Side-chain replacements in a nanobody against an archaeal Roadblock/LAMTOR2 protein

The site on this Roadblock/LAMTOR2 domain-containing protein from a Candidatus Lokiarchaeota archaeon poses a mixed chemical problem. A binder must cover greasy helix and loop side chains while also accommodating nearby charges of both signs and exposed backbone groups. All structures and effects on binding described here came from computational prediction, and none was measured.

Target sequence: MKDVINSTQICNFLDDVEHNFPNFVAAVISDSDGLPIGSKIPKGFQYQENILALEAITREKGFLENSNYIKVKVALNEDKSVRLLLLLNKPKNYLNGFKNLKRIVQRQMLF

Starting nanobody sequence: EVQLVESGGGLVQTGDSLRLSCAASGSTFGISVMAWFRQAPGKQRELVARVARSGSTDYADFAKVRFTISRDTAKQTVYLQMSSLRPEDTAVYYCAVIRGEDDYWGQGTQVTVSS

Residues are numbered sequentially along each chain, without an antibody numbering scheme, and all replacements were in the binder. In the starting design, the first lead, framework residues covered the target's I51, L54 and F63. CDR2 lay near the target's D33, and CDR3 ran along its residues 57 to 63.

In trial 1, with E101→Y + D103→N in CDR3, the binder was predicted to grip the target better. Y101 gave up salt bridges to the target's R59 and R83 but lay against both and T58, keeping the backbone hydrogen bond to R59. N103 still bonded to the backbone of the target's G62, and a neutral amide may have suited the neighbouring F63 better than a carboxylate. The pair became the current lead.

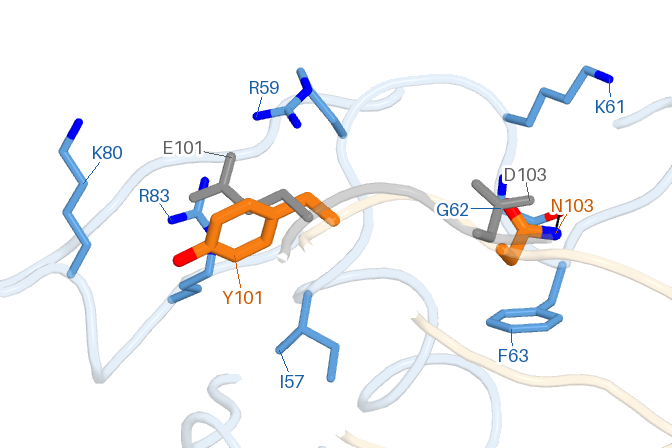
E101→Y + D103→N near the target's R59, G62, F63 and R83, with old side chains gray, new ones orange and target residues blue. The close-ups each come from a single predicted structure, whose polar contacts are dashed; only those that persist from model to model count as bonds in the text.

In trial 2, making V33→K + Y59→F, in CDR1 and CDR2, was expected to weaken binding greatly. V33 had grazed the target's D33, L54 and I57, and Y59 its N50. The variant had no reliable placement, so its contacts were unknown, though a charged lysine may have fitted poorly beside leucine and isoleucine.

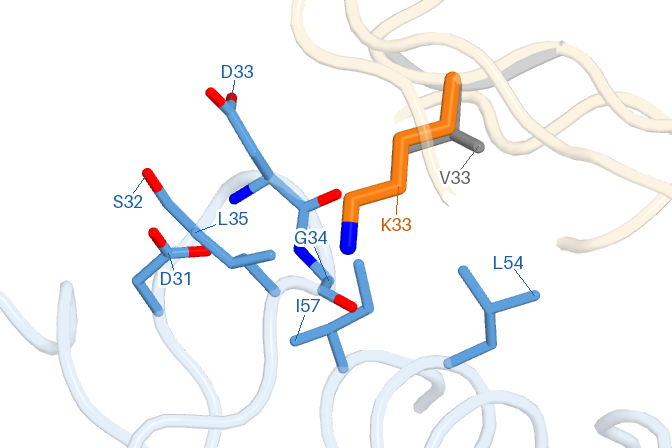
V33→K, laid onto the earlier design's pose, near the target's D33, L54 and I57.

Trial 3 introduced A52→M + I98→T + Y101→N, and the computed outcome was a steep decline. No dependable complex emerged. In the lead, A52 had rested on the target's D33, I98 on I57, T58 and F63, and Y101 on T58, R59 and R83. Smaller polar residues in CDR3 plausibly covered that surface less well, but the methionine could also have contributed.

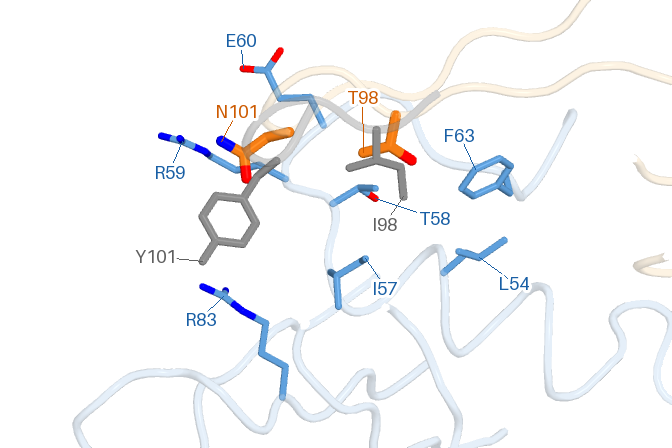
Y101→N + I98→T near the target's I57, T58, R59, F63 and R83.

With S54→G + D58→G + D102→N in place in trial 4, modelled binding was about the same as for the current lead, which was retained. G54 lost the serine's hydrogen bond to the target's D33, while binder positions 58 and 102 remained marginal. New contacts from the binder's V33 and R50 to the target's loop at 33 to 35 may have compensated.

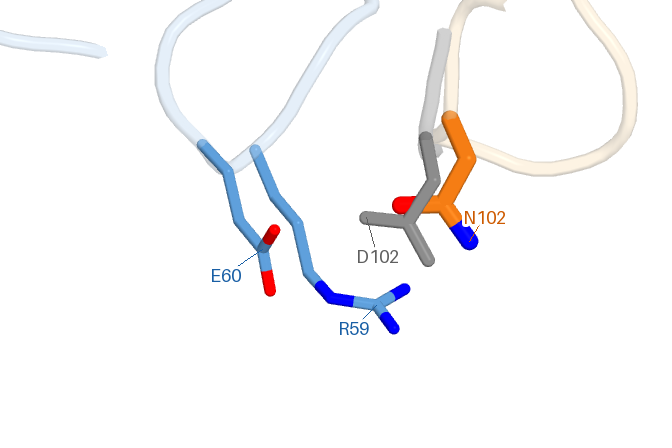
D102→N near the target's R59 and E60.

In trial 5, D102→W + N103→Q lowered predicted binding sharply. W102 leaned on the target's R59, which the aspartate had only brushed, and Q103 reproduced the asparagine's contacts with the target's G62 and F63. These contacts did not explain the decline.

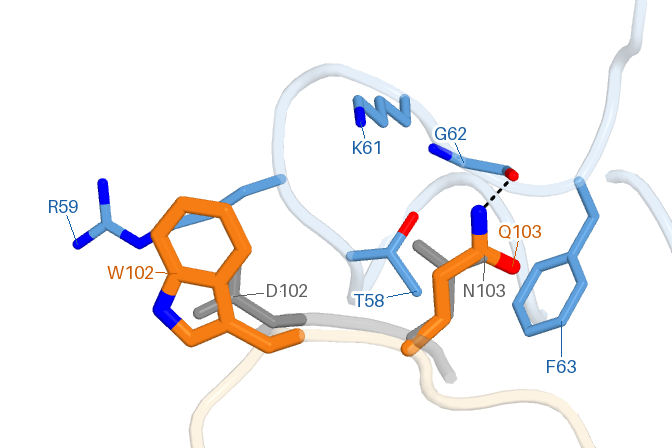
N103→Q + D102→W near the target's R59, G62 and F63.

In trial 6, with R50→S + N103→G, the binder was predicted to hold the target more tightly. S50, in CDR2, lost the arginine's contact with the target's L54. G103 exchanged side-chain contacts at the target's G62 and F63 for a backbone-to-backbone hydrogen bond with K61, perhaps because glycine let the chains approach closely. The binder's L47 and S56 also gained hydrogen bonds to the target's Q48 and D33, respectively. This variant became the current lead.

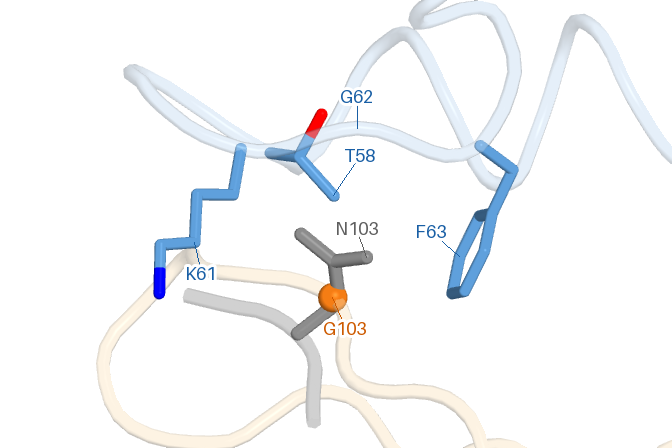
N103→G near the target's K61, G62 and F63.

In trial 7, making I98→Y + Y101→E was expected to leave binding far weaker. I98 had sat against the target's L54, I57, T58 and F63, and Y101 against R59. The variant could not be placed with confidence, leaving no new contacts to account for the loss.

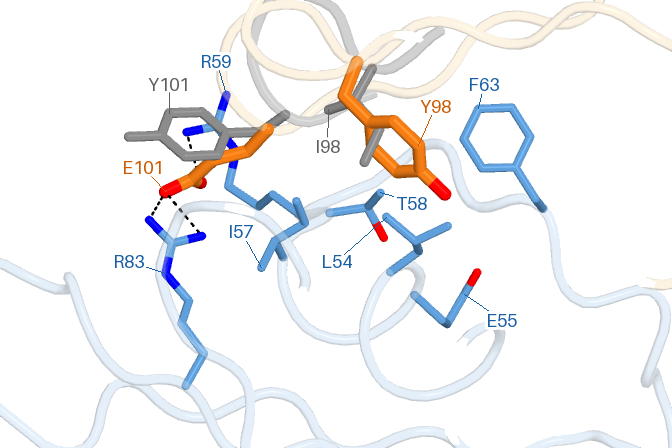
Y101→E + I98→Y near the target's I57, R59, F63 and R83.

Trial 8 introduced S54→D + G103→N, and the computed result was a large decline. D54 put a negative charge beside the target's D33, where serine had offered a hydrogen bond, and the binder's S56 lost its hold there too. N103 returned to the target's G62 and F63 at the expense of the K61 bond. Since an earlier lead had carried N103, charge repulsion seemed a likely contributor.

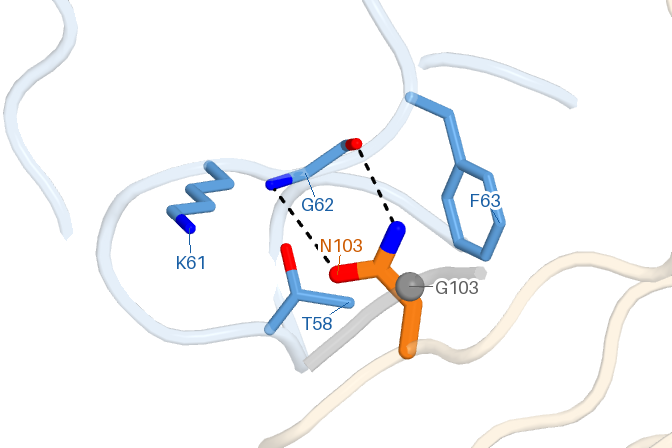
G103→N near the target's T58, K61, G62 and F63.

With S56→L + A96→S + Y101→T in place in trial 9, modelled binding was much weaker than for the current lead. L56 touched the target's L35 but could not keep the serine's hydrogen bond to D33. S96, in CDR3, largely lost the alanine's contact with the target's F63, while T101 preserved the contacts with R59. Mismatched polarity at binder positions 56 and 96 was a possible cause.

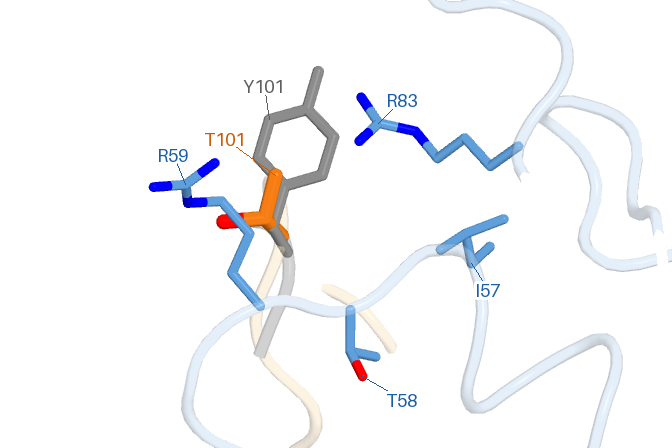
Y101→T near the target's T58, R59 and R83.

In trial 10, S50→R + I98→Y + Y101→E raised predicted binding, and the variant became the current lead. Unlike serine, R50 reached the target, bonding to the backbone of D33 and G34 and lying against L35. Y98 still covered the target's I57, T58 and F63 and added a hydrogen bond to the I57 backbone. E101 restored the salt bridges to the target's R59 and R83. Only R50 distinguished this design from that of trial 7, so the CDR3 pair apparently needed the arginine, perhaps as an anchor across the site.

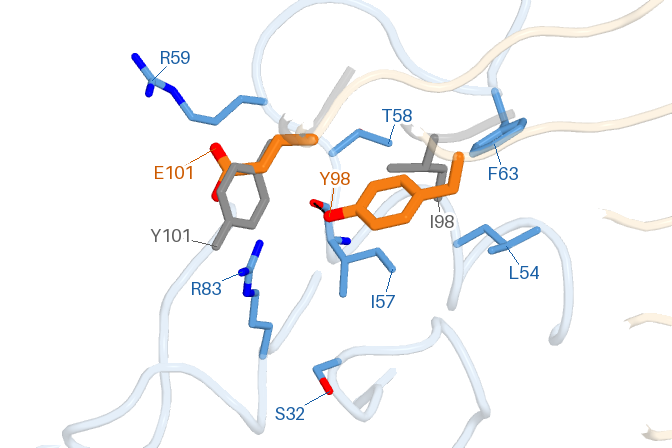
I98→Y + Y101→E near the target's I57, T58, R59, F63 and R83.

In trial 11, with A96→F + G103→A, the binder was predicted to grip far less well. A96 had only skimmed the target's F63, and G103 had bonded to its K61 backbone. No trustworthy arrangement was found; the added bulk may have crowded CDR3 against this target loop.

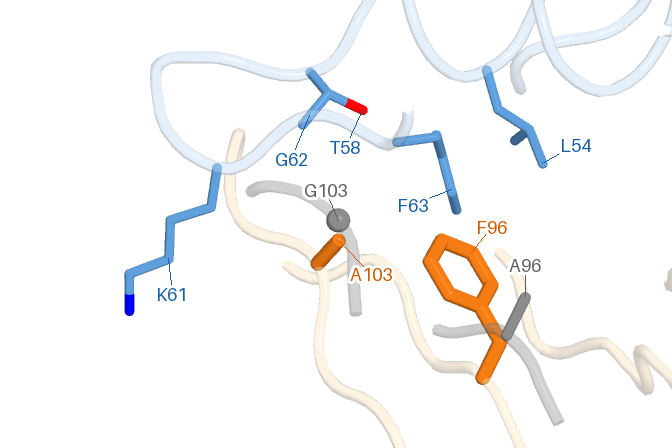
G103→A + A96→F near the target's K61, G62 and F63.

In trial 12, making T57→I + Y98→I + G103→V was expected to weaken binding markedly. Binder position 57, in CDR2, made no lasting contact with either side chain. I98 kept the tyrosine's packing but lost its hydrogen bond to the target's I57, and V103 pressed on the target's T58, G62 and F63 instead of bonding to K61. The binder shifted, suggesting that these polar links had helped to position it.

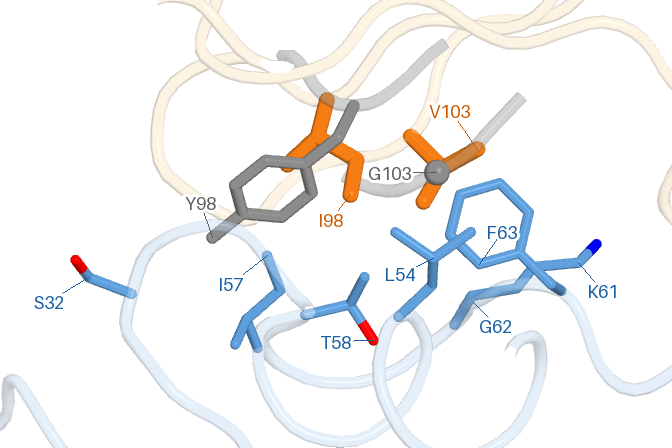
Y98→I + G103→V near the target's I57, T58, K61 and F63.

Trial 13 introduced A96→P + Y104→D in CDR3, and computed binding fell steeply, with no credible pose. Proline may have distorted the base of the loop near the target's F63. Aspartate, although opposite in charge to the target's K61, removed the ring that had rested on it. The two effects could not be separated.

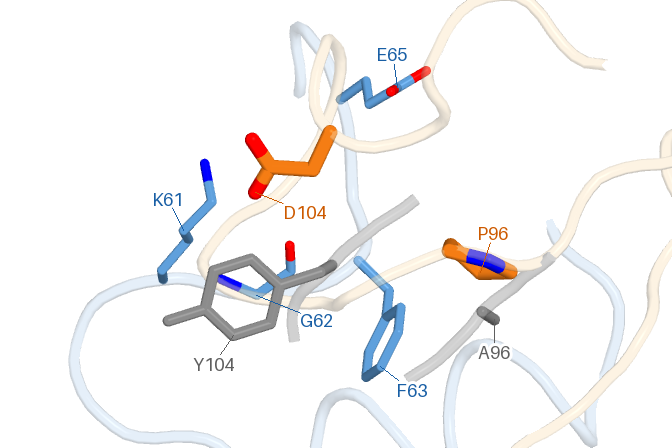
Y104→D + A96→P, laid onto the earlier design's pose, near the target's K61 and F63.

With R50→K + D102→E + G103→S in place in trial 14, modelled binding was far below that of the current lead. K50 bonded to the backbone of the target's G34 but no longer to D33, and E102 and S103 both lost their predecessors' hydrogen bonds to the target's K61. The binder moved, and its framework Q44 let go of the target's F45 and Y47. Preserving charge was apparently insufficient without the original geometry.

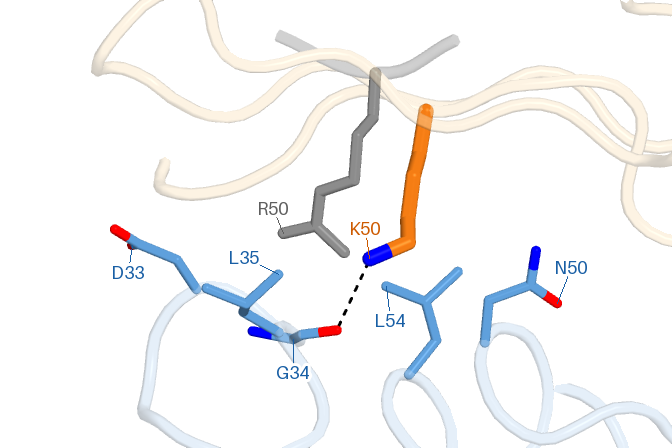
R50→K near the target's D33, G34, L35 and L54.

In trial 15, R50→F + Y98→L + G103→A lowered predicted binding. F50 lay against the target's G34, L35 and L54, and L98 against I57, T58 and F63, but neither side chain could form its predecessor's hydrogen bonds. A103 retained the bond to the target's K61, which may have been why the decline was less severe than in trials 12 and 14.

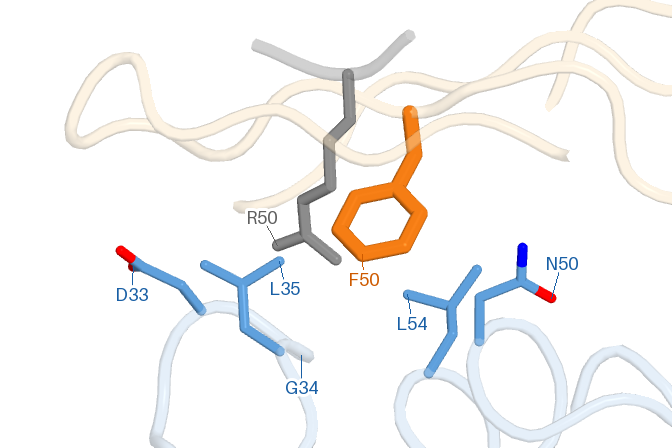
R50→F near the target's D33, G34, L35 and L54.

In trial 16, with A52→L + Y104→F, the binder was predicted to grip about as well as the current lead, which was kept. L52 made fuller contact with the target's D33 and reached L35, while the binder's R50 traded its bond to D33 for one to the target's N50. F104 rested on the target's K61 as tyrosine had, suggesting that the hydroxyl was dispensable.

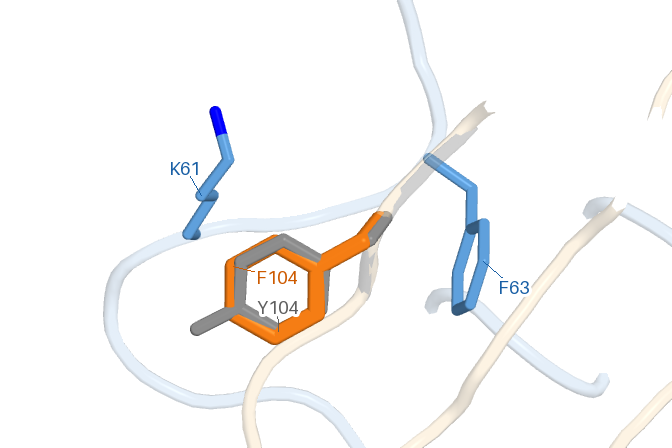
Y104→F near the target's K61 and F63.

In trial 17, making Y98→I + G103→L was expected to weaken binding greatly. Both new residues packed against the target's F63, but the hydrogen bonds to its I57 and K61 disappeared and the binder shifted. As in trial 12, nonpolar contact seemed a poor substitute for these backbone links.

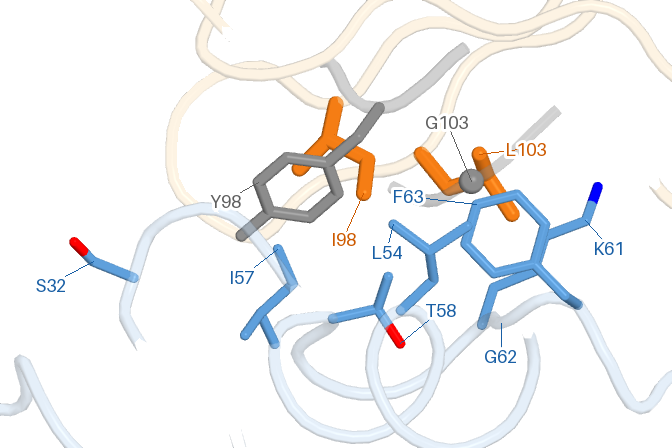
Y98→I + G103→L near the target's I57, K61, G62 and F63.

The best design overall was that of trial 10. It differed from the start only by I98→Y + D103→G, yet had a confidently modelled interface and was predicted to bind far better.

Final sequence: EVQLVESGGGLVQTGDSLRLSCAASGSTFGISVMAWFRQAPGKQRELVARVARSGSTDYADFAKVRFTISRDTAKQTVYLQMSSLRPEDTAVYYCAVYRGEDGYWGQGTQVTVSS

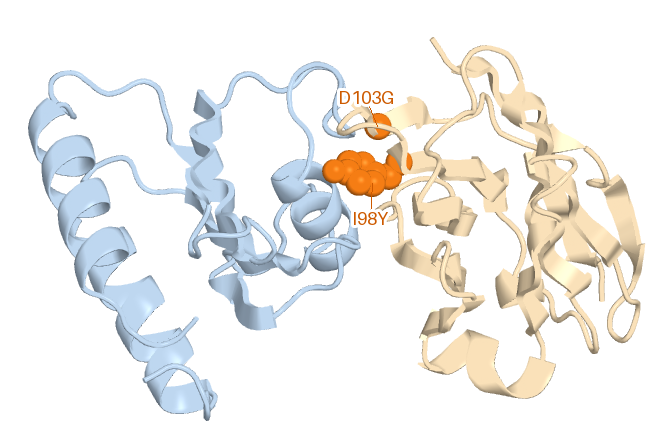
The whole final complex, with the target pale blue, the binder pale orange and side chains that differ from the start as orange spheres.

Taken together, the predictions favored a binder that covered the target's hydrophobic patch while hydrogen bonding to the backbone around it. In CDR3 this meant tyrosine at 98, which both packed and bonded at the target's I57, and glycine at 103, which paired with the K61 backbone. Glutamate at 101 matched the target's R59 and R83, although tyrosine served in earlier leads. D102 and an aromatic ring at 104 completed the hold on the target's K61. In CDR2, arginine at 50 bonded to the target's D33 and G34 backbone and was needed alongside Y98 and E101. The framework residues F37, R45, L47 and W105, never varied, covered the target's helix and F63, while Q44 bonded to its F45 and Y47.

The predictions disfavored variants with an acid at binder position 54 facing the target's D33, a larger or polar residue at 96, or a bulky aliphatic residue at 103 in place of the backbone pairing. Because every trial combined replacements, these preferences for individual positions remained largely inferences.